# Nanobody variants against a DUF1257 domain-containing protein

The nanobody covered a largely hydrophobic helical face and a neighbouring loop on its target, a DUF1257 domain-containing protein from Thermodesulfobacteriota. Binding was never measured; every structure and outcome here was computed.

Target sequence: MSHVSHIQLKIYDLSAIKRACSRMGFRFMENQKTYIWYGKLVEPEKYPLPPGITEEELGHCDHAIQIPNARYEIGIIKRNGSYMLLCDFWDSKLKRAIGENGGLLKQAYGVEVIKEAVRKKRYSYNEKQVNSGIELTITL

Starting nanobody: QLQLVESGGGLVQAGGSMRLSCAASGTIDDYIMGWHRQAPGKQRELVAKIVNDATVYDDSVKGRFTISRDNTKNTVYLQMNSLKVEDTAVYYCAANLVYDLSLTYWGQGTQVTVSS

The predicted pose of the binder on its target:
Amino acid sequence: MSHVSHIQLKIYDLSAIKRACSRMGFRFMENQKTYIWYGKLVEPEKYPLPPGITEEELGHCDHAIQIPNARYEIGIIKRNGSYMLLCDFWDSKLKRAIGENGGLLKQAYGVEVIKEAVRKKRYSYNEKQVNSGIELTITL
Amino acid sequence: QLQLVESGGGLVQAGGSMRLSCAASGTIDDYIMGWHRQAPGKQRELVAKIVNDATVYDDSVKGRFTISRDNTKNTVYLQMNSLKVEDTAVYYCAANLVYDLSLTYWGQGTQVTVSS
């Protein structure tokens, strides 16, 4: 496992990642601008930085995820209309909590995206049934 | 515009197995992919959905059906085992963009008939 690595997950919906955190017992730290990592690069030829990330950007983020009993945090970084996740996998408790390459967090996020898609469909159907009456109440 | 084409349907004996495929005309990376089915005289119902590494199944198929995807082939599969007569339906592939859930792309459907 590389030192500092990109979790292979593109996030479009902060509400879904917040629900995934809640499901896993993690804390979503809105507007936390730094995340805890090892603090220095080790053997950068062997453990290269993720594509598109400079050394000066490490430890900086737009939001963070805190994991109980883990030393390091996950950085949530806004890029081109979506969010990317970055963390130092050299914390064994963090790695155990989110799985190899972040697989458990990716799974939890996917479940919350699916749940929202199902919920919106049911909400849409209820609105159609009520829309013959609701169009009068909505915007007024 | 994403186009979806299902294949693999047909006639199968109860207790048998069948695998459905759904080929997409483009990349499916940013889509929630799924299977729905519609039995005669019934409304179309969800069978399974997949996004990233997450899957969701209707209770009636849980443990018997498996949804999977191969993003390199832009293809989604439904492995159906222990088939029952109640599974007889037209099976539809569906796709929703993860960032725009208001739009659903549907395939034309493939018939699955389970005989006793």

Numbering is sequential along each chain, with no antibody scheme. At the start, the nanobody's CDR2 lay across target G110, V111, V113 and I114, while CDR1 and CDR3 met target Y12 in the loop and also touched the helix. All substitutions were in the nanobody, and each mutant was made from and compared with the incumbent, the best design so far.

1. The first mutant changed A to Y at position 54 in CDR2 and V to M at position 98 in CDR3. A54 had rested on target Q107, G110 and V111, and V98 on target Y12 and V113. It ranked far lower. No reliable pose emerged. Tyrosine may have been too large to fit against the helix, though methionine could also have contributed.

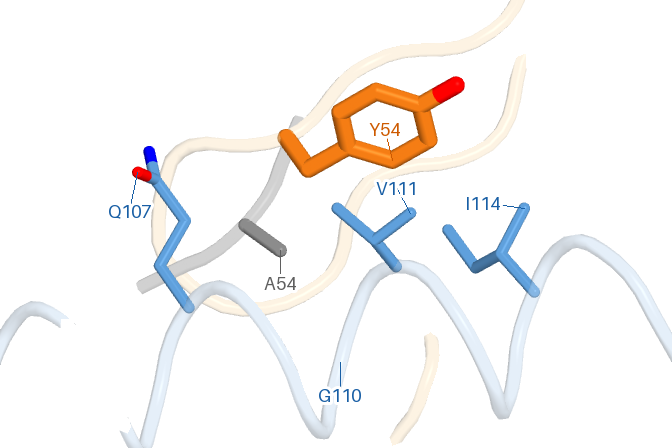
A to Y at position 54 near target Q107, G110 and V111, with the old side chain gray, the new one orange and the target blue. These views use one predicted model apiece and draw its polar contacts as dashes; the discussion ignores those that don't recur across predictions.

2. A to Y at position 54 was next paired with D to H at position 30, a CDR1 residue hydrogen-bonded to target Y12. Computed binding went down sharply, and the nanobody could not be placed with confidence. The tyrosine, common to both mutants, became the main suspect.

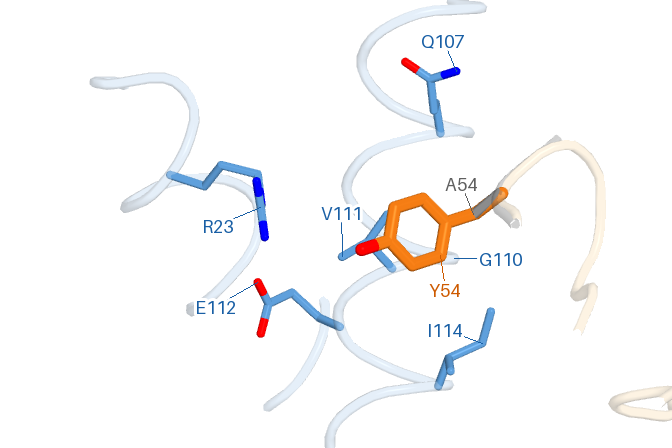
A to Y at position 54, overlaid on the earlier pose near target Q107, G110 and V111.

3. In CDR2, N to T at position 52 came with D to Q at position 53. N52 had grazed target L9, K106, Y109 and G110, and D53 target K106 and Q107. The pair was predicted to be very harmful. The pose was uncertain, and such light original contacts did not explain the loss.

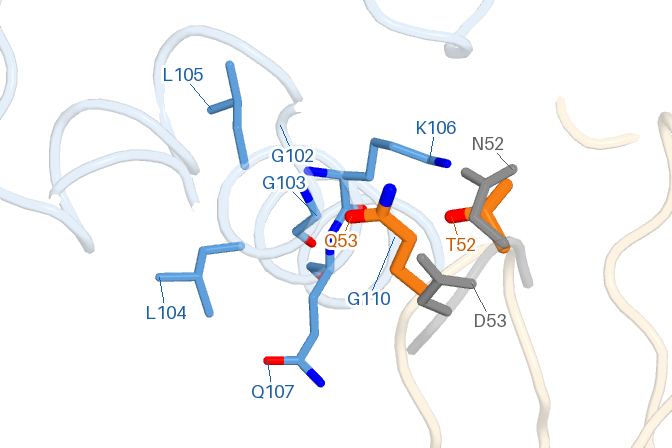
N to T at position 52 and D to Q at position 53, overlaid on the earlier pose near target K106, Q107 and G110.

4. N to M at position 52 altered the same lightly engaged site, alongside T to H at position 55, which had brushed target I114. This mutant ranked lower. With no dependable pose, the cause stayed open.

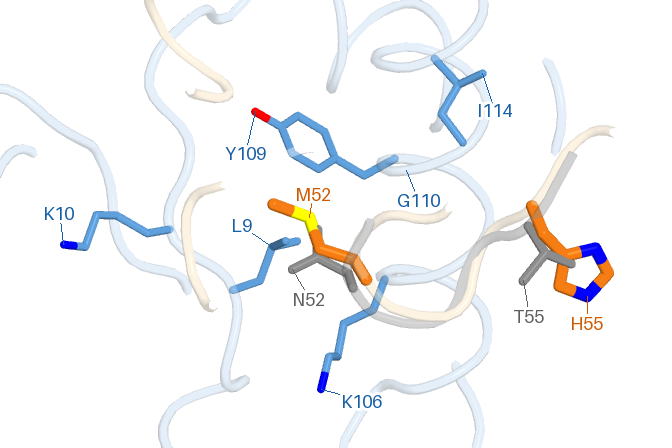
N to M at position 52 and T to H at position 55, near target K106, Y109 and I114.

5. A to Q at position 54, over target G110, accompanied Y to I at position 99, a CDR3 residue lying against target Y12. The combination was expected to hurt badly and gave no trustworthy pose. Glutamine is slimmer than tyrosine, which suggested that even moderate bulk crowded position 54.

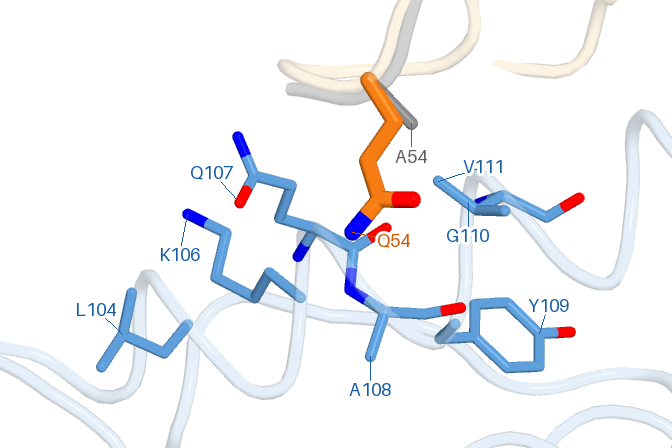
A to Q at position 54, overlaid on the earlier pose near target Q107, G110 and V111.

6. Two CDR2 valines changed, V to F at position 51 and V to L at position 56. Both had touched target I114, and V51 also met target G110 and V113. The mutant ranked higher and became the incumbent. F51 kept its partners and added target Y109, while L56 extended to target V118. The larger hydrophobic groups probably covered more of the helix, although their contributions could not be separated.

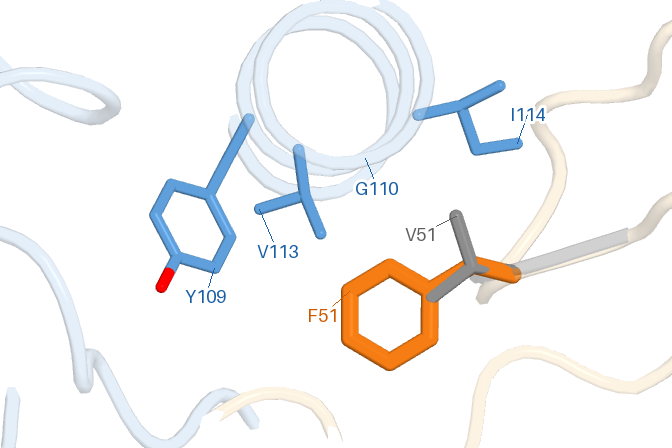
V to F at position 51, with the old binder overlaid, near target Y109, G110, V113 and I114.

7. D to N at position 30 was combined with D to E at position 53. In the new incumbent, D30 formed a salt bridge with target K10 and a hydrogen bond to target Y12, and D53 had a backbone hydrogen bond to target Q107. The pair was predicted to be harmless but no better, and was not kept. Both hydrogen bonds survived, and E53 leaned on target K106 and Q107. The salt bridge seemed dispensable.

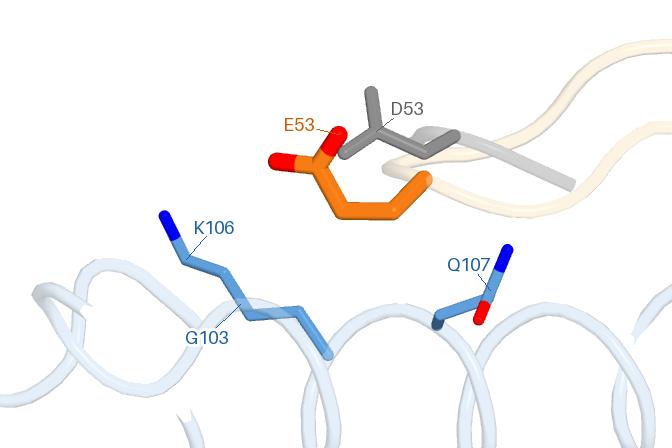
D to E at position 53, near target G103, K106 and Q107.

8. The next substitutions were T to R at position 55 and L to G at position 56. T55 had skimmed target I114, while L56 covered target I114 and V118. Computed binding went down. G56 only brushed target L136 and I138, R55 made a backbone hydrogen bond with target L136, and other nanobody residues gained contacts with target K120 and T137. These additions apparently did not make up for the lost hydrophobic cover.

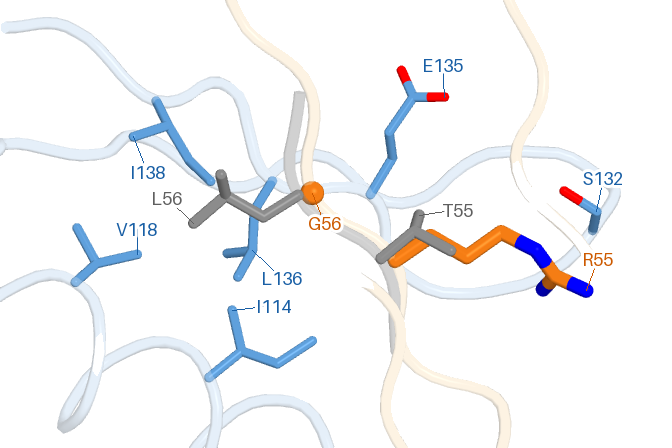
T to R at position 55 and L to G at position 56, near target I114, V118, L136 and I138.

9. CDR3 received V to L at position 98 and L to K at position 103. V98 had rested on target Y12, and L103 had no regular partner. The mutant ranked lower. Its pose shifted, L98 only grazed target Y109, and nanobody L101 lost target A117. The longer leucine may have displaced the loop, though an indirect effect of lysine was also possible.

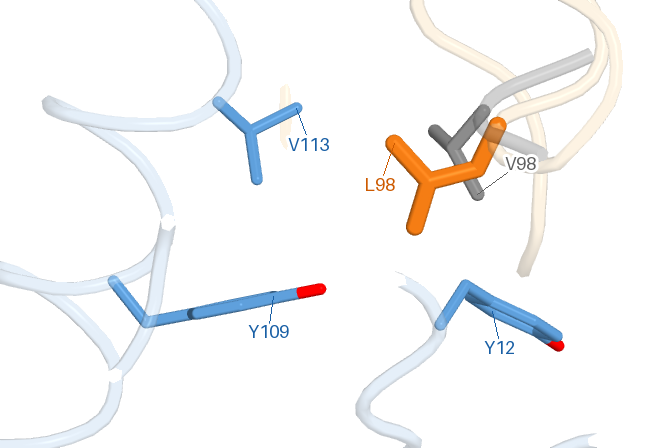
V to L at position 98, near target Y12, Y109 and V113.

10. D to F at position 30 replaced the partner of target K10 and Y12, and D to F at position 58 changed a CDR2 residue with no consistent target contact. Computed binding held about level, so the incumbent stayed. F30 lay against target K10, F58 met target I138 and L140, and the CDR2 backbone gained hydrogen bonds to target I134. Either these contacts added little or they offset a loss at position 30.

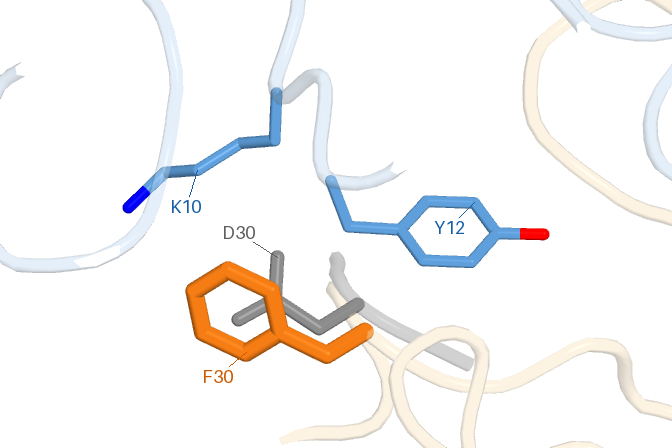
D to F at position 30, near target K10 and Y12.

11. A to L at position 54 came with L to I at position 56. A54 had sat on target G110 and V111, and L56 on target I114 and V118. The pair was predicted to be very harmful, and no clear pose formed. Isoleucine was not tested alone, but every larger residue tried at position 54, whether aromatic, polar or aliphatic, had accompanied a steep fall, pointing to a size limit.

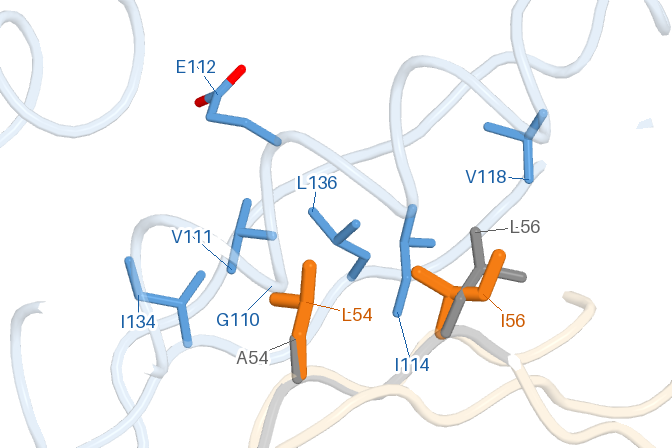
A to L at position 54 and L to I at position 56, overlaid on the earlier pose near target G110, V111, I114 and V118.

12. D to A at position 30 removed the carboxylate facing target K10 and Y12, while L to H at position 101 changed a CDR3 residue on target A117. The mutant ranked about the same and was set aside. A30 still touched target Y12, and H101 met target E116 and A117. Both sites appeared tolerant of different chemistry.

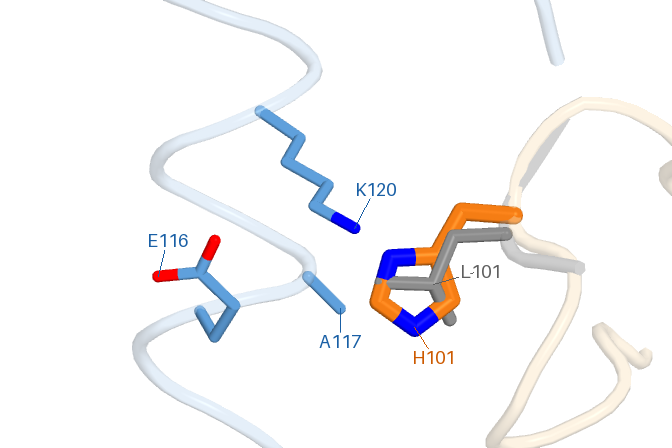
L to H at position 101, with the old binder overlaid, near target E116, A117 and K120.

13. D to T at position 53 was paired with Y to P at position 99. D53 had its backbone hydrogen bond to target Q107, and Y99 lay on target Y12. Together they were expected to help, and both were carried forward. T53 only grazed target Q107, P99 stayed on target Y12, and nanobody D59 and K62 gained contacts with target T137. The local contacts did not explain the gain, though proline may have stiffened CDR3.

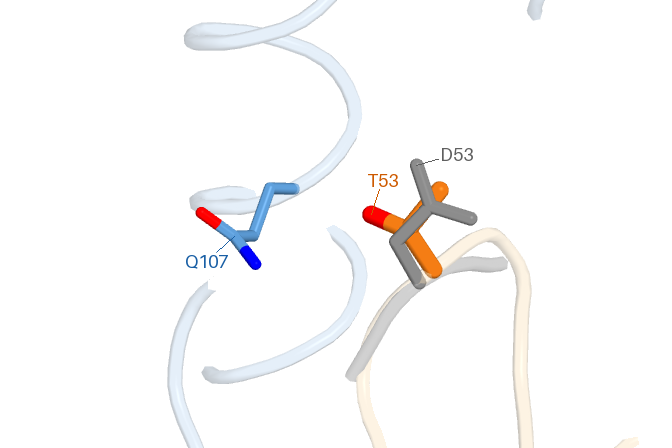
D to T at position 53, near target Q107.

14. N to I at position 52 came with N to D at position 96 in CDR3. N52 had made only glancing contact with target L9, K106, Y109 and G110, and N96 had no stable partner. Computed binding went up sharply, making this the incumbent. I52 settled against target K106 and Y109, and D96 just reached target K121. Nanobody I32 gained target I114, and K49 gained target V118. Since threonine and methionine at position 52 had appeared in lower-ranked mutants, any benefit from isoleucine probably depended on both its branched shape and its hydrophobicity. Charge attraction from D96 may also have contributed.

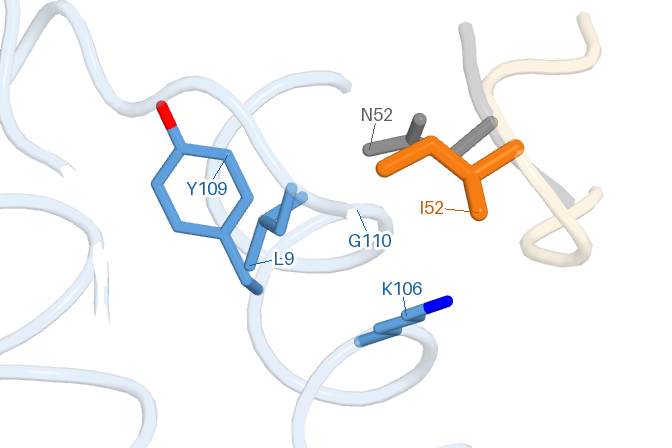
N to I at position 52, near target L9, K106, Y109 and G110.

15. I to N at position 32 in CDR1 was combined with I to N at position 52. I32 had covered target V113 and I114, and I52 target K106 and Y109. The mutant ranked far lower and lacked a reliable pose. Polar amides probably suited these nonpolar contacts poorly, though the loss could not be assigned to either site.

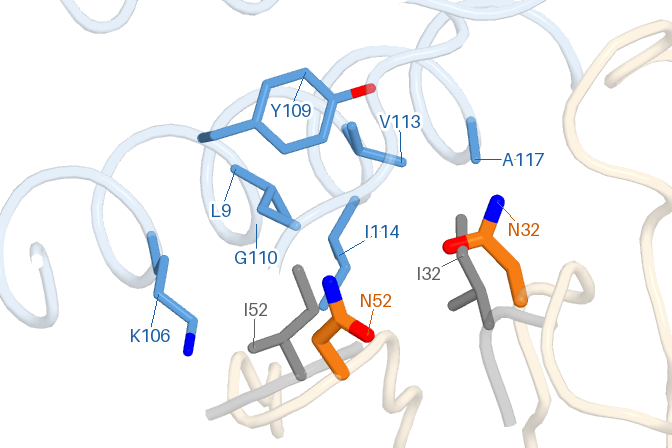
I to N at positions 32 and 52, near target K106, Y109, V113 and I114.

Mutant 14 was the best overall and ranked far higher than the start, with a confidently modelled interface. It differed from the start by F51, I52, T53, L56, D96 and P99.

Final nanobody: QLQLVESGGGLVQAGGSMRLSCAASGTIDDYIMGWHRQAPGKQRELVAKIFITATLYDDSVKGRFTISRDNTKNTVYLQMNSLKVEDTAVYYCAADLVPDLSLTYWGQGTQVTVSS

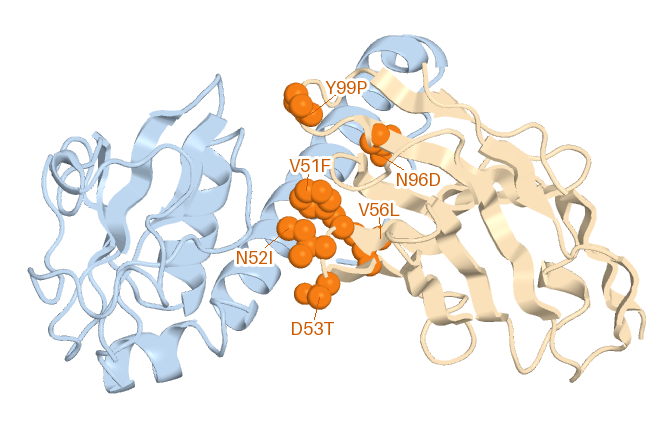
The final complex, with the target pale blue, the nanobody pale orange and side chains that differ from the start as orange spheres.

Against this target, the predictions favored close hydrophobic cover of the helix from K106 to V118, supplied mostly by CDR2. On the nanobody, that meant an aromatic ring at position 51, a branched hydrophobic residue at 52, a small alanine at 54 over target G110, and leucine at 56, supported by I32. V98 and P99 met target Y12, while T53 and D96 were favored only as members of pairs. Positions 30 and 101 accepted other side chains. The predictions argued against bulk at 54 above all and, less firmly, against glycine at 56, asparagine at 32 and 52, and a longer side chain at 98. Extra contacts near the target's C-terminus were no guarantee of better predicted binding.